The target is a 4Fe-4S binding protein from a Clostridiales bacterium, and the sequence used here may be one domain of it. The site is mostly helical, with a hydrophobic patch around a phenylalanine, charged side chains nearby and an adjoining loop.

Target sequence: MTKRIKIFLYFPPEQTEKPLIHHLIKEYDLMINILQAEVKQGKRGKLTADFEGNDEALRNALTFLEGLGIKYKIFTKSIIWHEDKCIHCGACTAVCPSRALSMNPDDWSLSFNHDKCLLCELCIPACPVNAIDKDFSQ

The binder is a nanobody, numbered sequentially rather than by an antibody scheme.

Starting sequence: QVQLVQSGGGLVQAGGSLRLSCAASVRVSSINVMGWYRQAPGKQRELVADIFSNGKLNYADSGKGRFTISRDNAKNTVYLQMNRLKPEDTAVYYCHAYDSSRPSPDAWGQGTQVTVSS

Structure prediction before any mutation:
């Protein structure tokens, strides 16, 4: 069955100029949705993406990344926003790189789009009332 | 970029064995990943096995337990030993190299037909 994982990749400089993503899509039959990328020529690269495929395709892709020396982290936890504790101060929106946390301009309430969340956890320490936490029910 | 020359293959009866060879134009120990793919008629090319520069091996489920990939650095060659062959293993087998030191890192061999008769 098809599975979807959210993954963070660190590219060494020698890999940032190569068509690694093309190889994974073409030869491993993966759907890859890039959520955020920081790539500069000749520098380390960072990528957050969703990988989608069957178990074998995902295993093969991860093994390939390991064989190239590409470090990765698979995000298996989710972010929980406790609306009942939130004071709508907006502090978390300042650190959210994907704007999954944003202020509604109509009433200035906080909103959280789980589909945009990169699971970076930067918002957790930014909240003054501890309204944001990790879901431990994995 | 990397030149890959394949040898081996052919017709074999079910239950038989074949060994495929792939010689590289550069040192195989310096290539990040070498491996074997196969393509049956009307199907997409699929991974069969990989061997990495650090010696790690990876096998697709279709041949796991029957196929063995190995590397001979002295002969600059990668091998695929295929045992207990089945008719569903019939395909064109391609040697592959991924060398990230090259502008175009992917290189493919010319392909060799493997036919397993029932």

All structures and outcomes here are computed, and none has been confirmed by experiment. Each candidate makes one or more swaps in the parent, the best design up to that point.

## Candidate 1: CDR1 and CDR3

N32F and V33T change CDR1 residues that rest on the target's Leu68 and Phe64, respectively, while H96W enlarges a CDR3 residue that grazes target His23. Together they are expected to make a poorer binder than the parent. The model cannot place this variant reliably, so no single swap can be blamed.

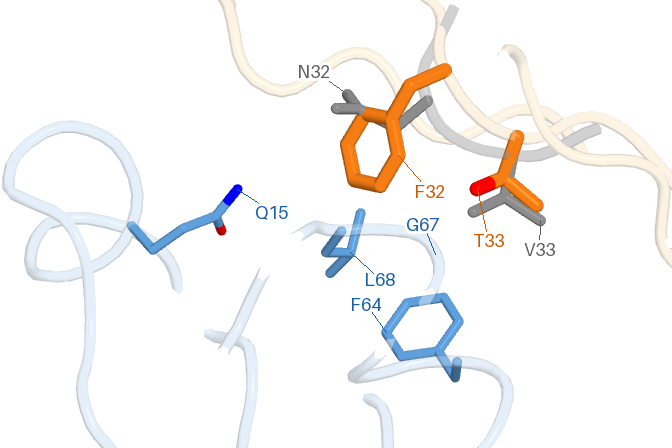
N32F and V33T overlaid on the parent's pose near target Phe64 and Leu68, with old side chains gray, new ones orange and target residues blue. In every panel, a dashed line is a polar contact in that particular model; a bond that most other predictions lack is treated as absent in the text.

## Candidate 2: CDR2 and CDR3

F52Y adds a hydroxyl to a CDR2 ring lying against target Thr63, Phe64 and Gly67. In CDR3, S100P replaces a serine that hydrogen-bonds to target Gln15 and, through the backbone, Lys18, and P105S removes a proline resting on target Pro19. Modeling suggests that the set loosens binding. No trustworthy pose emerges, though moving prolines could plausibly reshape CDR3.

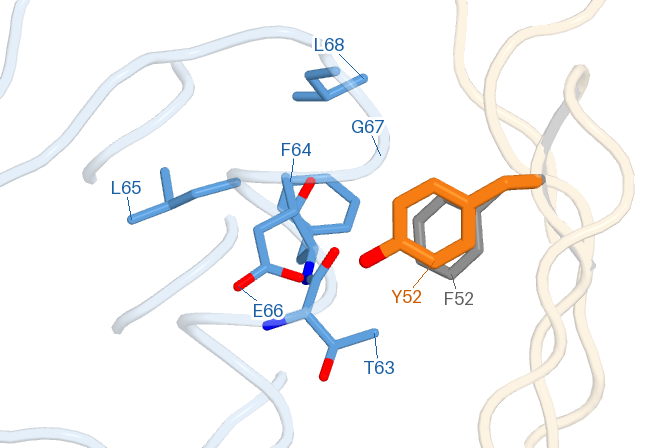
F52Y overlaid on the parent's pose beside target Thr63, Phe64 and Gly67.

## Candidate 3: position 32

N32D puts a negative charge on the residue touching target Leu68, with little change in shape. Predicted affinity declines from the parent's. The binder's placement is uncertain, but this swap stands alone, and a carboxylate may be costly beside a hydrophobic leucine.

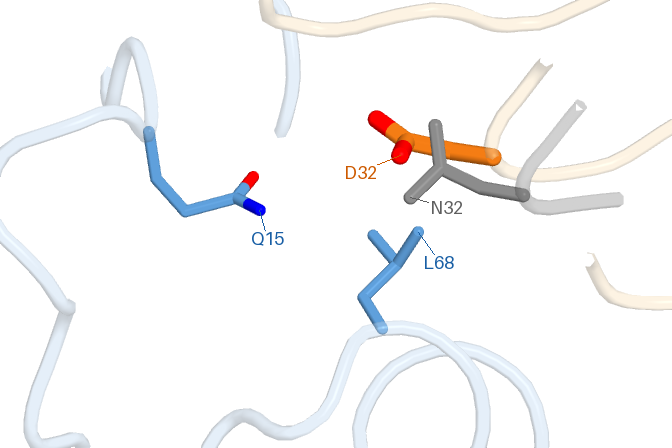
N32D with target Gln15 and Leu68.

## Candidate 4: positions 32 and 50

N32I makes the neighbor of target Leu68 hydrophobic, and D50Y replaces a CDR2 aspartate that hydrogen-bonds to target Tyr28. This variant is predicted to bind worse. Without a dependable pose, crowding by the new tyrosine is only a guess, and losing Asn32 could matter as much.

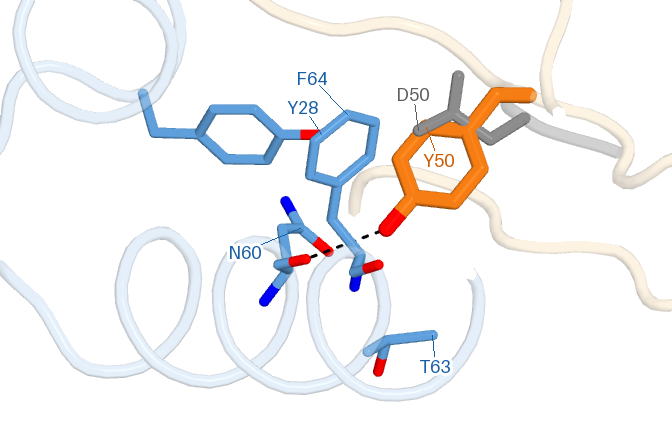
D50Y among target Tyr28, Asn60, Thr63 and Phe64.

## Candidate 5: position 58

N58Q lengthens a CDR2 side chain that hydrogen-bonds to target Asn60 and leans on Thr63. The swap is expected to leave binding on par with the parent, and it is not kept. Gln58 touches both target residues and shifts its hydrogen bond to Thr63, apparently an even trade.

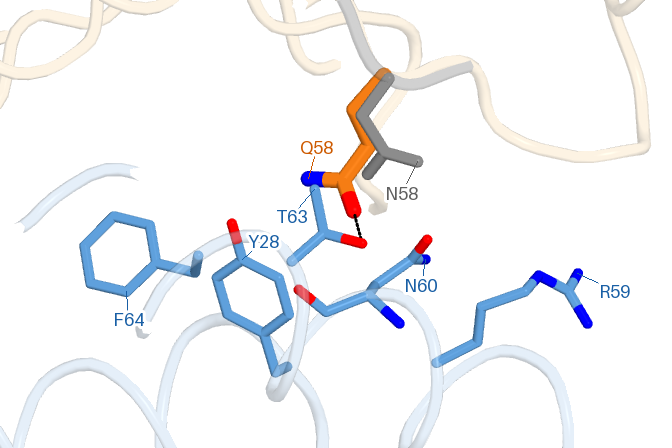
N58Q with target Asn60 and Thr63.

## Candidate 6: positions 32 and 100

N32R brings a long, positive side chain to the contact with target Leu68. S100V removes the hydroxyl from the serine bonded to target Gln15 and Lys18. The prediction is looser binding, with no clear pose. Every replacement of Asn32 so far accompanies a decline, which may mean that it supports CDR1's shape.

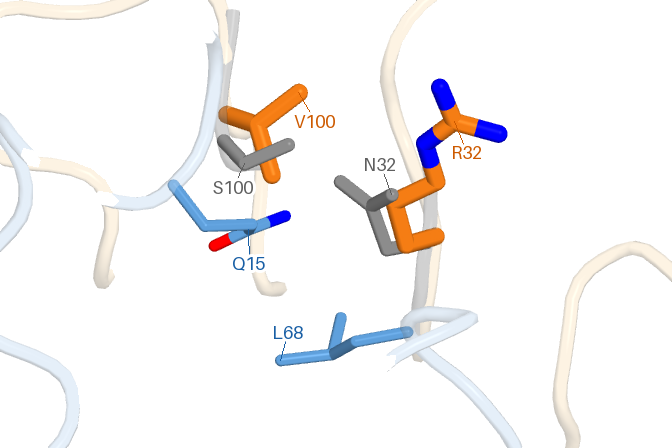
N32R and S100V overlaid on the parent's pose near target Gln15 and Leu68.

## Candidate 7: positions 32, 100 and 106

N32D, next to target Leu68, is combined with S100P, next to target Gln15 and Lys18, and D106N, which neutralizes a CDR3 aspartate hydrogen-bonded to target His23. Computed affinity falls below the parent's, and the model finds no convincing arrangement. Since N32D is unfavorable alone, this says little about the other two swaps.

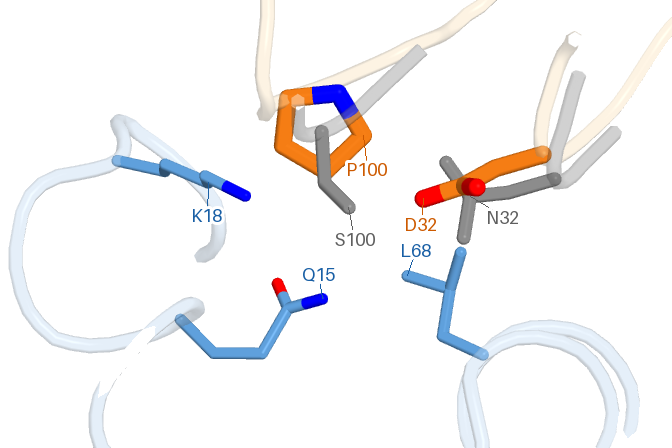
S100P and N32D with target Gln15, Lys18 and Leu68.

## Candidate 8: position 103

P103S replaces a CDR3 proline that only brushes target Lys18. The variant is predicted to bind about equally well, and the parent stays. Ser103 makes no lasting contact, suggesting that this position contributes little directly.

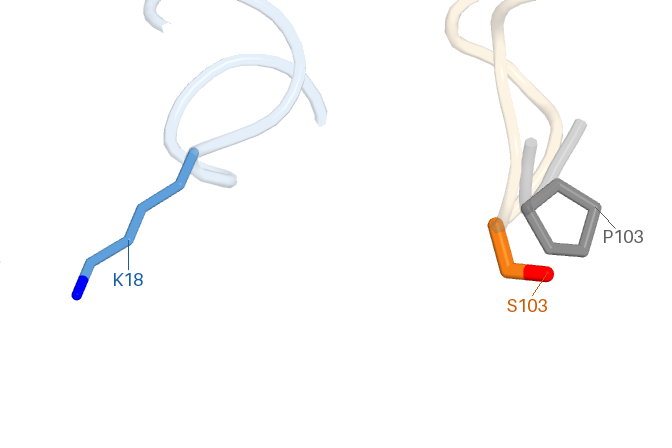
P103S near target Lys18.

## Candidate 9: position 33

V33A trims the CDR1 valine that presses on target Phe64. This is expected to make a far better binder, and it becomes the parent. Ala33 only skims target Phe64 and Leu68, but CDR2 gains contacts: the binder's Asn54 hydrogen-bonds to the backbone of target Glu66, and its Lys56 settles against that glutamate. The branched valine may have kept the binder from seating well on the helix. A residue that touches the target is not necessarily helping.

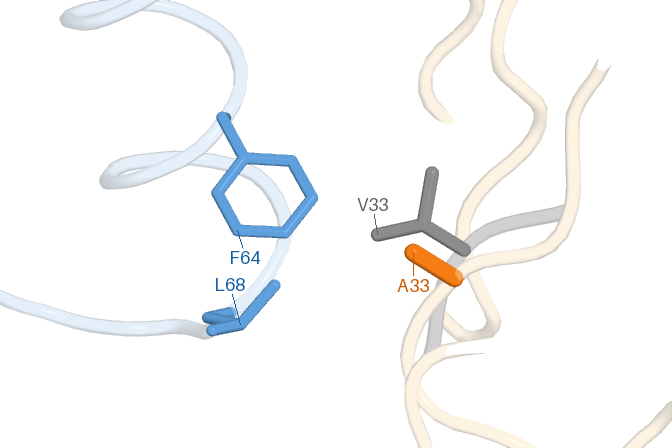
V33A with target Phe64 and Leu68.

## Candidate 10: positions 98 and 106

Y98M removes a CDR3 ring that contacts target His23, Phe64 and Leu68, and D106R reverses the charge of the residue bonded to target His23. The model suggests much looser binding and offers no reliable pose. Flexible methionine may cover the hydrophobic patch poorly, or arginine may be too bulky near the histidine.

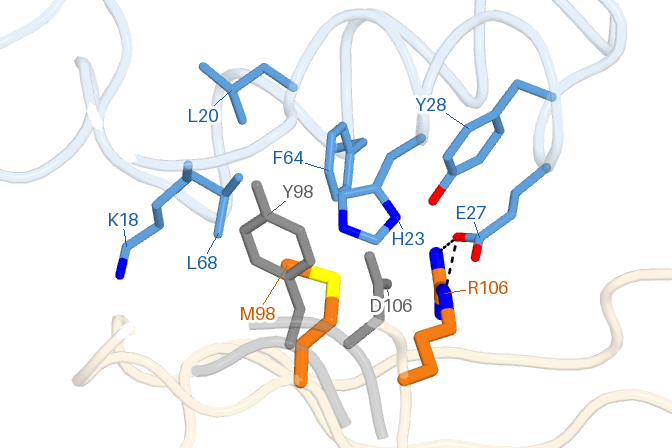
Y98M and D106R with target His23, Phe64 and Leu68.

## Candidate 11: positions 56, 59 and 100

K56L removes a CDR2 lysine that lies on target Thr63 and forms a salt bridge with Glu66. Y59F changes a residue just reaching target Asn60, and S100Y puts a large ring in place of the serine bonded to target Gln15. Predicted affinity drops sharply. Leucine cannot form the salt bridge, which is one plausible cause, but the pose is too uncertain to tell.

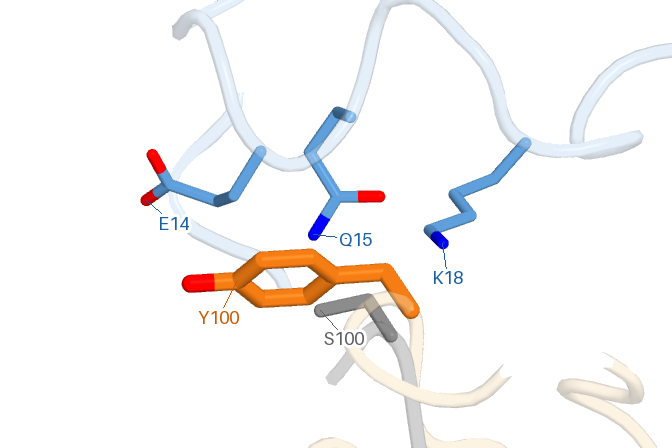
S100Y overlaid on the parent's pose near target Glu14, Gln15 and Lys18.

## Candidate 12: positions 50 and 106

D50I and D106N remove two negative charges, from the residues hydrogen-bonded to target Tyr28 and His23, respectively. The variant is predicted to bind better, and both swaps carry forward.

Ile50 gives up the bond to Tyr28 and packs against target Phe64, while Asn106 keeps the bond to His23. The binder's Tyr98 gains a hydrogen bond to target Gln15, and its Pro105 meets Lys18. Its Asn54 loses the bond to target Glu66, and Lys56 loses its packing but retains the salt bridge. Isoleucine likely suits the phenylalanine better than a carboxylate does, although neither swap is tested alone.

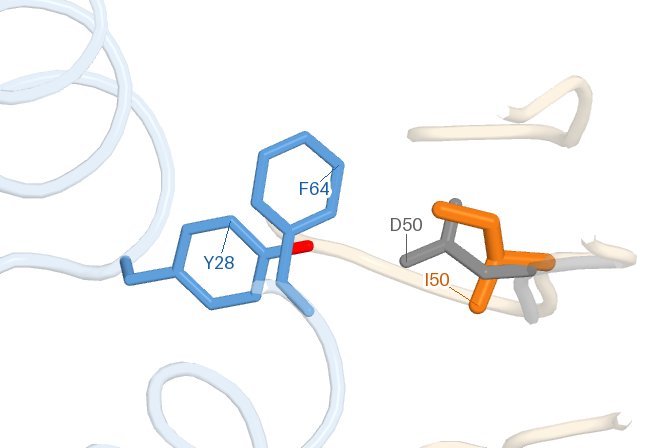
D50I with target Tyr28 and Phe64.

## Candidate 13: position 28

V28I slightly enlarges a CDR1 residue with no steady contact with the target. Expected binding is on par with the parent, which stays. Ile28 makes no steady contact either, so the extra carbon seems to have nothing to reach.

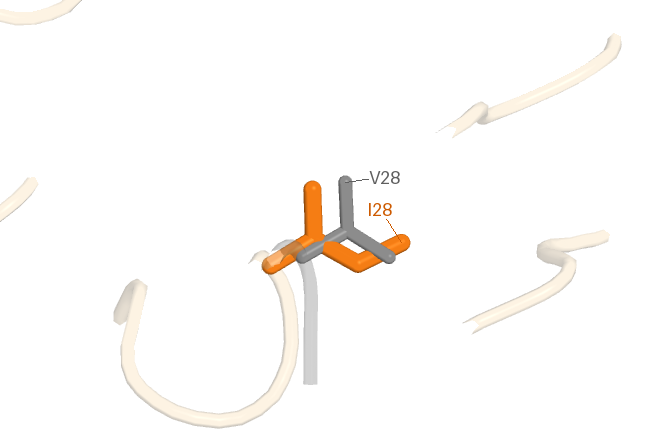
V28I, with no target residue close enough to draw.

## Candidate 14: positions 50, 52 and 96

I50V shortens the side chain on target Phe64, and F52Y adds a hydroxyl to the ring on target Thr63, Phe64 and Gly67. H96D puts an acid in place of a histidine that now rests against target His23. Modeling suggests that these swaps greatly loosen binding, and no credible pose remains. Less packing and more polarity near the hydrophobic patch could explain it, but the three effects cannot be separated.

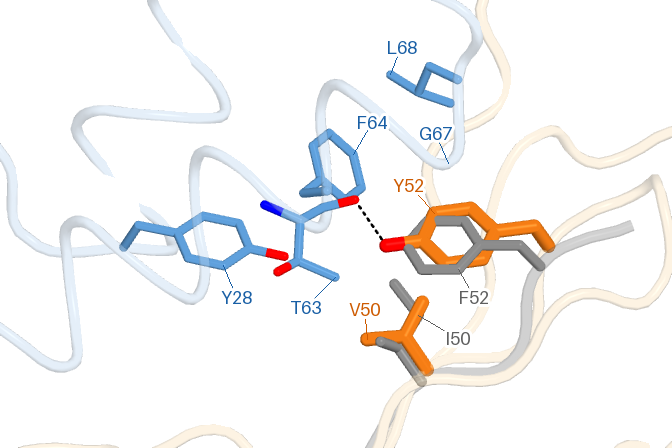
F52Y and I50V with target Tyr28, Thr63, Phe64 and Gly67.

## Candidate 15: positions 100, 103 and 104

In CDR3, S100L replaces the serine bonded to target Gln15 and Lys18, P103K replaces the proline grazing Lys18, and S104D changes a residue with no steady contact. Predicted affinity improves, and this becomes the parent.

Leu100 loses the bond to Gln15 but lies against both target residues and keeps the backbone bond to Lys18. The binder's Arg102 regains a backbone bond to that lysine. Lys103 hardly reaches the target, and Asp104 has no lasting contact. Meanwhile, the binder's Asn32, His96 and Tyr98 lose their links to target Leu68, His23 and Gln15, respectively. Leucine may gain by covering the nonpolar stems of glutamine and lysine, though the other swaps could help by shaping the loop.

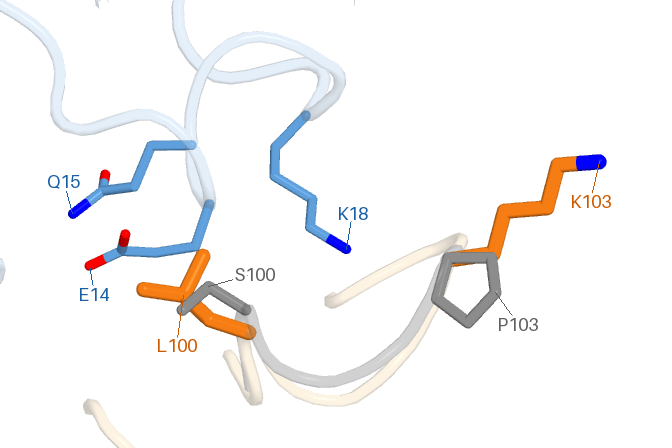
S100L and P103K with target Glu14, Gln15 and Lys18.

## Candidate 16: positions 28 and 58

V28I returns at its noncontacting position, together with N58L, which replaces the asparagine that bonds to target Asn60 and touches Thr63. The variant is predicted to bind about equally well and is not kept. Leu58 packs on both target residues without the hydrogen bond, while the binder's Phe52 loses contact with Thr63. Since asparagine, glutamine and leucine fare alike, the bond appears dispensable.

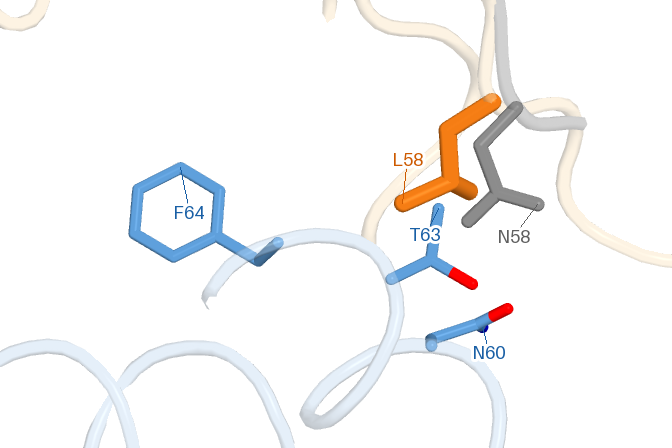
N58L with target Asn60, Thr63 and Phe64.

## What the target wants

The best design is candidate 15, carrying V33A, D50I, S100L, P103K, S104D and D106N. It is predicted to bind far better than the start, with moderate confidence in the modeled interface.

Final sequence: QVQLVQSGGGLVQAGGSLRLSCAASVRVSSINAMGWYRQAPGKQRELVAIIFSNGKLNYADSGKGRFTISRDNAKNTVYLQMNRLKPEDTAVYYCHAYDLSRKDPNAWGQGTQVTVSS

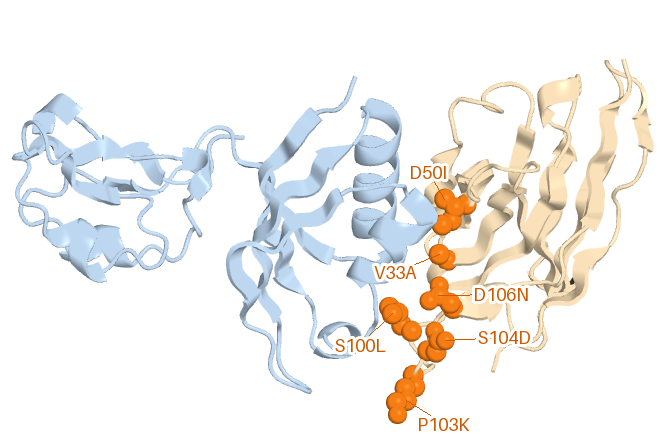
The whole final complex, with the target pale blue, the binder pale orange and side chains that differ from the start as orange spheres.

The predictions favor hydrophobic cover for target Phe64 and its helix, supplied by the binder's Ile50, Phe52 and Tyr98, with a small residue at position 33. That alanine is the only improvement traced to a single swap. At the target's Gln15–Pro19 loop, they favor a CDR3 that packs through Leu100 and Pro105 and makes backbone hydrogen bonds to Lys18. A neutral asparagine at binder position 106 suffices to bond with target His23.

Around this core, the binder's Arg45, Lys56 and Asp61 form salt bridges with target Glu27, Glu66 and Arg59. Its framework residues Tyr37, Leu47 and Trp108 meet the target around Glu27 and Tyr28, but no framework position was varied. Binder positions 28, 58 and 103 tolerate the swaps tried.

The predictions argue against aspartate at binder position 32 and the original valine at 33. Other replacements of Asn32, tyrosine at 52, changes to His96 and the loss of Lys56 or Tyr98 also warrant caution, though each was tried only alongside other swaps.